Designing a minibinder for fibronectin type 3 and ankyrin repeat domains 1

The target is fibronectin type 3 and ankyrin repeat domains 1, from Brachionus plicatilis.

Target sequence: MIRPDPPVVGKVTHVTIDLDWSHVKKDSPYARLKFIVQELSNNNKREWGIIYSGFSTNKTIEGLDPSTEYTFRLCVIGINNERSEYSPSVTVRTTKEPLNGEAFHKAIMLDRRSELEQMLQSSIGHRLLQIPDKFGNLPLMIAIIRNNFE

Starting binder: LEETFRYIRQNFNDPIVQLLSEYAVRTKSPALAESVDDMERKYNRLDPKKDKKTRRRLLKGIEVYKRILQ

Computed backbone of the complex, before any changes:
């Protein structure tokens, strides 16, 4: 197996990173490829953990910390379980934590309506609606999800 | 517009969802439209049988966002 190019970095937030490796499948003669995507451990910078194993060509990495560097690499598994060498790594930093984002999310989960109205009426209220949580959910989706079972 | 809020009230009965929807309508930011695409991709990656509850939740959320963006 030929060593693939690294994953392409797409959208980056303070808690998510989009990765895309569709270029590997486009250049391959094989009908179905399995992909292993790894993330370098921030603890010791020597260990790699598997964050994706499957047939898709993209993944949004969630649950990340703000202002933090993350390093990824990829390999391909073809027919007969033949494994490529790992790609060169790619390093990307999450953005810094938006002001009041976490507090706004908590107010939704705890049903603090007055606090939410005050924050929404502030000069930054329109920005608060655009801040995702660690699962990539915008505030409206957070509210919808928490209330679907009442 | 009224139809959108009626849909939300009927399906969620939640002052927080209504409040956030009212403000989302006012802003109609690019993040809302991009979020619909993200949610649809998540929906399509889920197993129709194993992830039935999660798929239902995502569909309801996608419908709310689409109605706000109209």
């Amino acid at each position: 197996m030929i060593r693939p190019d690294p994953p392409v970095v797409g959208k980056v937030t303070h808690v998510t990173i989009d990765l895309d490796w569709s270029h590997v499948k486009k250049d391959s003669p094989y009908a179905r490829l399995k992909f292993i995507v790894q993330e370098l451990s921030n603890n010791n910078k020597r260990e790699w953990g598997i964050i994706y194993s499957g047939f898709s060509t993209n993944k949004t990495i969630e649950g990340l910390d703000p202002s933090t560097e993350y390093t990824f690499r990829l390999c391909v598994i073809g027919i007969n379980n033949e494994r490529s060498e790992y790609s060169p790594s790619v390093t990307v930093r999450t953005t810094k934590e938006p002001l009041n984002g976490e507090a706004f999310h908590k107010a939704i989960m705890l049903d603090r309506r007055s606090e939410l109205e005050q924050m929404l009426q502030s000069s930054i209220g329109h920005r608060l609606l655009q801040i995702p949580d660690k699962f990539g959910n915008l505030p409206l989706m957070i509210a919808i999800i928490r209330n679907n079972f009442e | 517009l009224e139809e959108t809020f009626r849909y939300i009230r009927q399906n969620f009965n939640d002052p927080i969802v209504q409040l956030l929807s009212e403000y989302a309508v006012r802003t109609k930011s690019p993040a809302l439209a991009e979020s619909v695409d993200d949610m649809e991709r998540k929906y399509n990656r889920l197993d129709p049988k194993k992830d039935k509850k999660t798929r239902r939740r995502l569909l309801k959320g996608i419908e709310v966002y689409k109605r706000i963006l109209q």

All structures and binding effects described here are computed predictions, not laboratory measurements.

1. With F12K+S35P, computed binding goes down sharply. In the starting design, the binder's loop residue Phe12 rests against target Ile144, and Ser35 in helix 3 meets target Leu138. The variant cannot be placed reliably on the target. Lysine brings charge to a nonpolar contact and proline tends to disrupt helices, so either could be responsible. The starting design remains the running best.

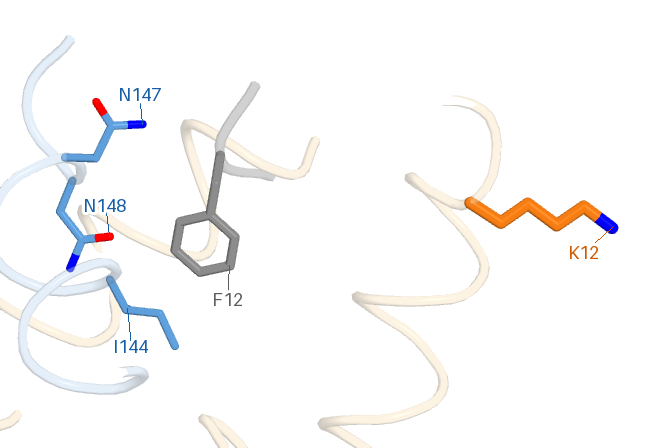
F12K near target Ile144, Asn147 and Asn148, with the old side chain gray, the new one orange and target residues blue. Throughout, dashed lines are the polar contacts of just the one model drawn; a bond that most other predictions lack is treated as absent in the text.

2. F12L+L20Y makes computed binding go down. Leu12 does not keep the contact with target Ile144. In binder helix 2, Leu20 lies against the target's hydrophobic Phe104, Ile108, Pro139 and Leu140; Tyr20 trades Pro139 for Leu116 and Leu120. The binder shifts, losing its contacts with target Gln130, perhaps to accommodate the larger ring.

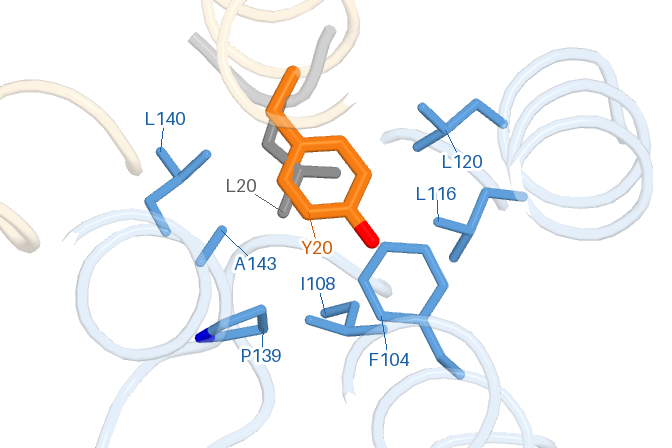
L20Y among target Phe104, Ile108, Leu116, Leu120, Pro139 and Leu140.

3. Computed binding goes down steeply for F12M+L20K. No dependable pose emerges. Methionine keeps binder position 12 nonpolar, whereas Lys20 would put a charge into the hydrophobic patch that leucine occupies. Removing water from an unpaired charge is costly, making lysine the likelier cause, although it is not tested alone.

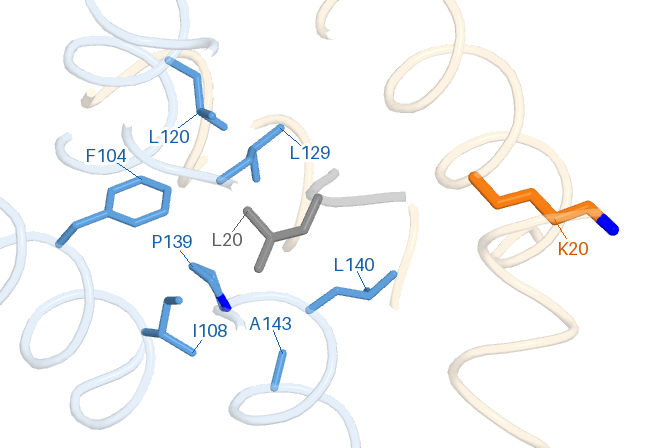
L20K beside target Phe104, Ile108, Pro139 and Leu140.

4. For L20K+M39K, computed binding again goes down a long way. The binder's placement is too uncertain to assign contacts. Besides Leu20, this variant gives up Met39 in helix 3, which lies against target Met141. Both changes replace a nonpolar contact with a charged side chain, which probably suits neither site.

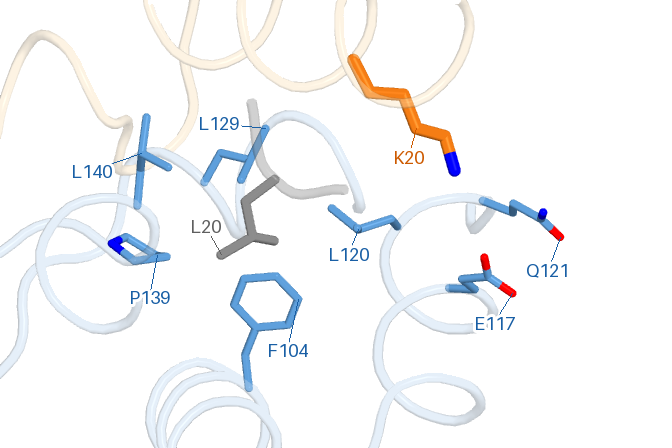
L20K with target Phe104, Leu120, Leu129, Pro139 and Leu140.

5. N13E+R57Q leaves computed binding about level. The binder's loop residue Asn13 only grazes target Asn147, and Glu13 finds no lasting partner. In helix 4, Arg57 lies along target Asn148 and Phe149, while Gln57 meets Ile145 instead. These peripheral contacts appear exchangeable, and neither change is kept.

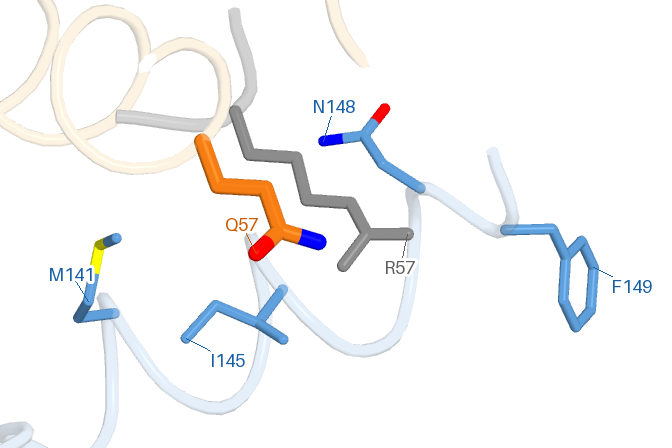
R57Q near target Ile145, Asn148 and Phe149.

6. Under F12R+L20E, computed binding goes down heavily. Two hydrophobic binder residues become charged, and the model yields no trustworthy complex. Variants with either sign of charge at position 20 have now fared badly, consistent with a need for nonpolar packing there. Arg12, replacing the ring against target Ile144, may add to the loss.

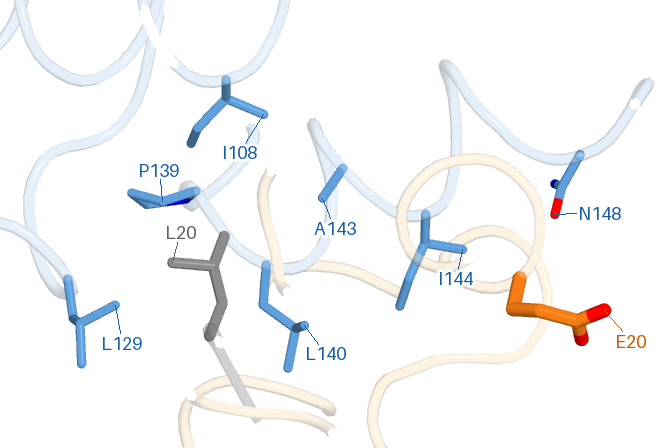
L20E near target Ile108, Pro139, Leu140 and Ala143.

7. A24K+R57K sends computed binding far down. There is no reliable pose to inspect. Ala24 in binder helix 2 just brushes target Leu129, so a long, charged lysine may not fit there. R57K preserves charge at a position where glutamine seemed tolerable, which points toward A24K without proving it.

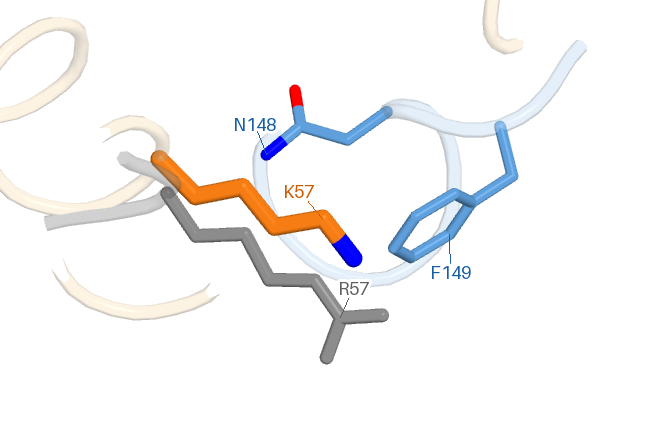
R57K beside target Asn148 and Phe149.

8. With I16R+Y23F, computed binding goes down. Ile16 in binder helix 2 contacts target Asp111, Arg113 and Leu116. Arg16 loses Arg113 but forms a salt bridge to Asp111 and a hydrogen bond to the Ile108 backbone. Phe23 keeps tyrosine's contact with target Leu120 and adds Gln121. Elsewhere, the salt bridges from binder Asp14 to target Arg146 and binder Lys42 to target Glu62 disappear, so a new ion pair need not mean a net gain.

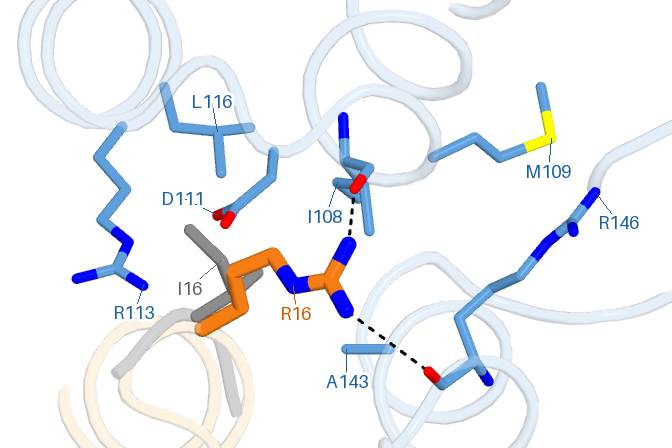
I16R among target Ile108, Asp111, Arg113, Leu116 and Arg146.

9. Computed binding holds roughly steady with D14Y+M39W. The binder's loop residue Asp14 pairs with target Arg146 but sits near the like-charged Asp111. Tyr14 gives up both the attraction and the repulsion, and hydrogen bonds to the target backbone at Ile108 and Asp111. Trp39 adds target Ile145 to the Met141 contact, while Lys42 loses its salt bridge. Gains and losses may cancel, and the running best is unchanged.

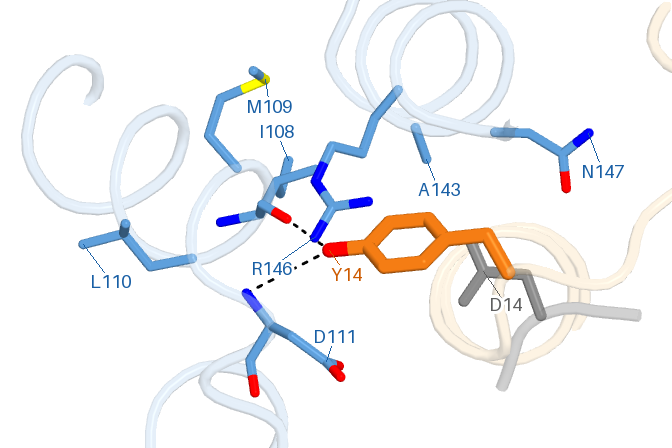
D14Y near target Ile108, Asp111, Arg146 and Asn147.

10. L32I+K42D makes computed binding go down. Both changes lie in binder helix 3, where leucine and isoleucine at position 32 make equally slight contact with target Leu138. Lys42 forms a salt bridge to target Glu62 and a hydrogen bond to the Phe135 backbone; Asp42 keeps neither. Presenting a negative charge to a glutamate is the more plausible cause.

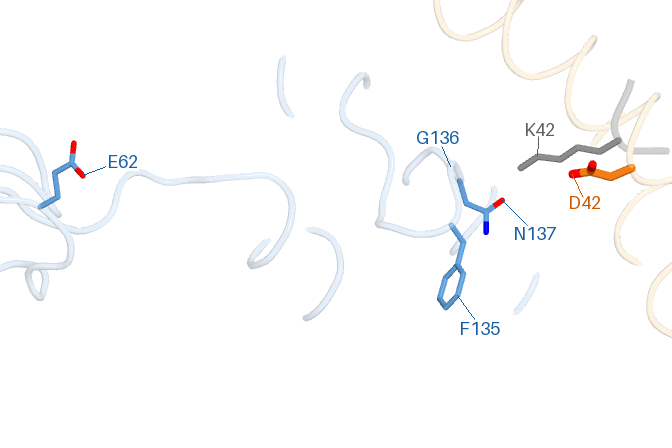
K42D beside target Glu62 and Phe135.

11. Computed binding goes down for L20Y+R45Q. Tyr20 loses leucine's contact with target Ile108 and reaches Leu129, hydrogen bonding to its backbone. Gln45 in helix 3 gives up only a faint contact with target Asn58. As in trial 2, the binder moves and lets go of target Gln130, suggesting that tyrosine fits this patch less comfortably than leucine.

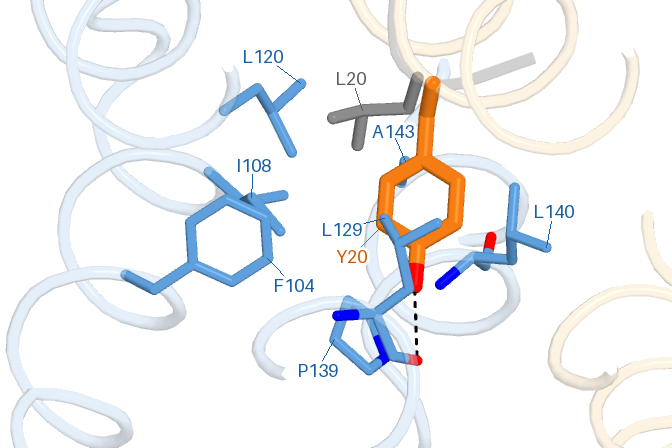
L20Y among target Phe104, Ile108, Leu129, Pro139 and Leu140.

12. Given P15F+D38N, computed binding goes down. Pro15, at the start of binder helix 2, touches target Arg113, and Phe15 adds Glu117. In helix 3, Asp38 is only loosely in touch with target Lys11, and Asn38 has no stable partner. Binder Ile16 loses target Arg113, and the Lys42 salt bridge breaks. Proline suits the start of a helix, so its removal may matter.

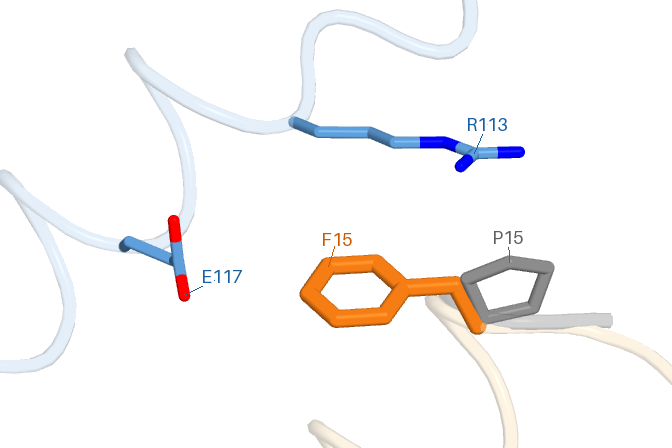
P15F beside target Arg113 and Glu117.

13. L20A+K60I drives computed binding sharply down. The variant has no credible pose. Lys60 in binder helix 4 has no regular target contact to lose, so Leu20 is the stronger suspect. Alanine is nonpolar but probably too short to fill the space among target Phe104, Ile108, Pro139 and Leu140.

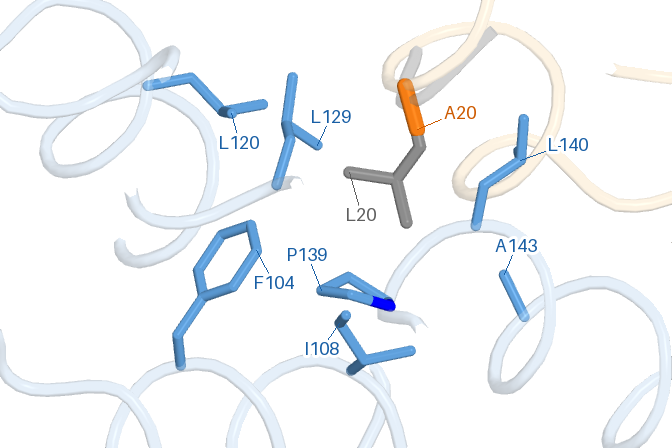
L20A among target Phe104, Ile108, Pro139 and Leu140.

14. With D38N+Y65L, computed binding goes up sharply. Tyr65 in binder helix 4 lies against target Leu138, Leu140 and Met141 and hydrogen bonds to the Met141 backbone; Leu65 merely skims Leu140 and Ile144. The binder shifts, and Asn38 now packs against Leu138 and Met141 and hydrogen bonds to the backbone of Gly136 and Leu138. Binder Leu20 also gains target Leu129. Since Asn38 found no partner in trial 12, removing the bulky tyrosine may let it approach, though neither change is isolated. This variant becomes the running best.

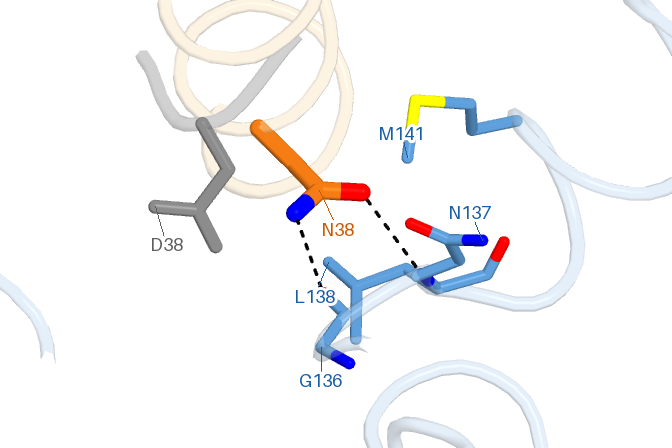
D38N beside target Gly136, Asn137, Leu138 and Met141.

15. L19M+R45W barely moves computed binding. In binder helix 2, Met19 keeps leucine's contact with target Leu120 and swaps Glu117 for Arg113 and Leu116. Arg45, which pairs with target Glu62 in the running best, becomes a tryptophan against target Tyr52. Binder Lys42 takes over the salt bridge, possibly compensating. Neither change is carried forward.

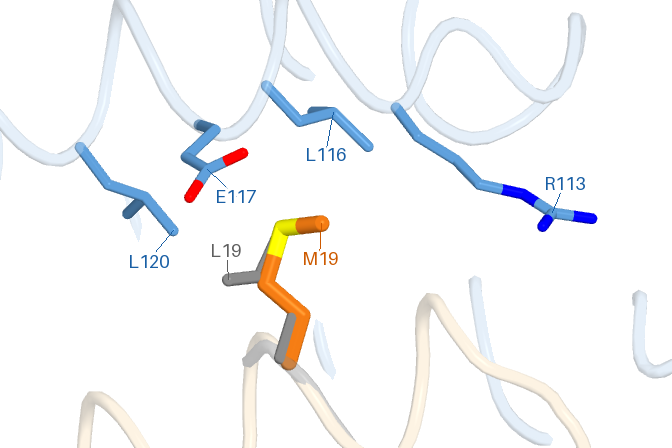
L19M near target Arg113, Leu116, Glu117 and Leu120.

16. Computed binding goes up with S21F+Y23F. Ser21 in binder helix 2 hardly reaches target Leu140, whereas Phe21 lies against both Leu140 and Ile144. Phe23 loses tyrosine's hydrogen bonds to the target backbone but retains its packing with Leu120, Gly125, His126 and Leu129. Added hydrophobic coverage at position 21 is a reasonable explanation, but the changes are not separated. Both join the running best.

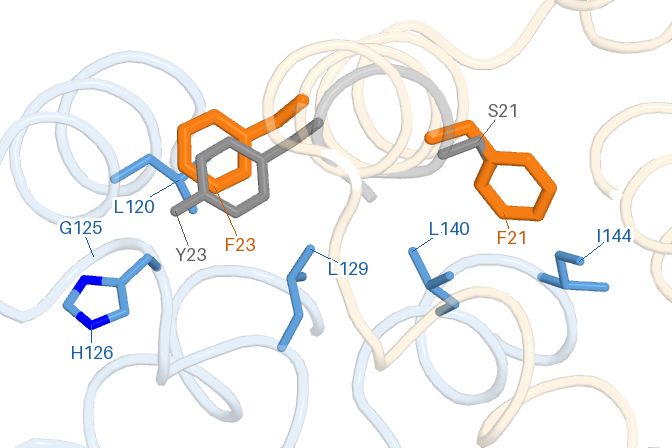
S21F+Y23F with target Leu120, Gly125, His126, Leu129, Leu140 and Ile144.

17. For A31S+R41K, computed binding stays about the same. In binder helix 3, Ser31 meets target Leu129 just as alanine does. Lys41 loses arginine's hydrogen bond to target Thr60, which suggests that this bond contributes little. The running best stands.

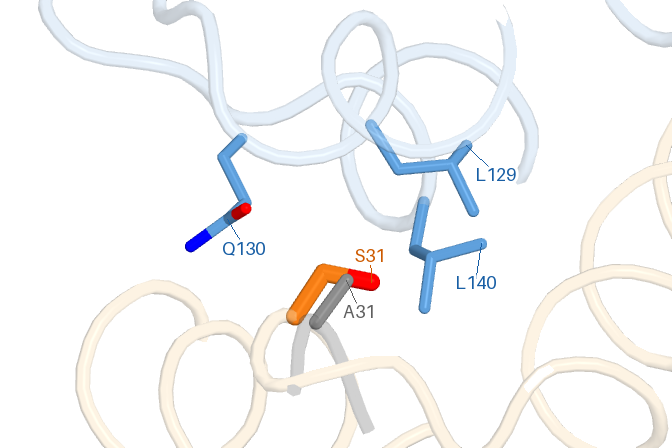
A31S near target Leu129, Gln130 and Leu140.

The best design overall comes from trial 16 and carries S21F+Y23F+D38N+Y65L. Its computed binding is far above that of the start, and its interface is predicted with confidence.

Final binder: LEETFRYIRQNFNDPIVQLLFEFAVRTKSPALAESVDNMERKYNRLDPKKDKKTRRRLLKGIEVLKRILQ

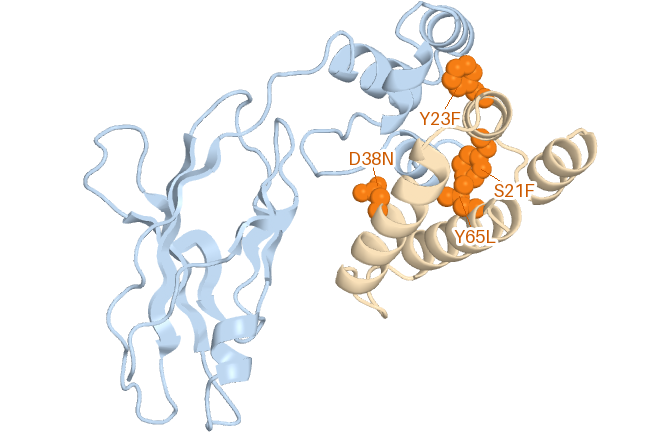
The final complex, with the target pale blue, the binder pale orange and side chains that differ from the start as orange spheres.

The predictions favor a hydrophobic face on binder helix 2. Leu20 offers a medium-sized nonpolar side chain to target Ile108 and Leu129, flanked by Ile16, Val17 and Leu19. Aromatic rings suit position 21, against target Leu140 and Ile144, and position 23, against Leu120 and Leu129. Binder Phe12 and Met39 extend the nonpolar coverage to target Ile144 and Met141.

Around this core, the predictions favor Asn38 bonding to the target backbone at Gly136 and Leu138, together with leucine in place of tyrosine at position 65. A positive side chain at position 42 or 45 can pair with target Glu62.

Above all, they argue against charge or a tiny side chain at position 20, and less strongly against tyrosine there. Charge at positions 12, 16, 24 or 39, aspartate at 42, proline at 35 and phenylalanine at 15 also accompany weaker computed binding, although each was tested only alongside another change.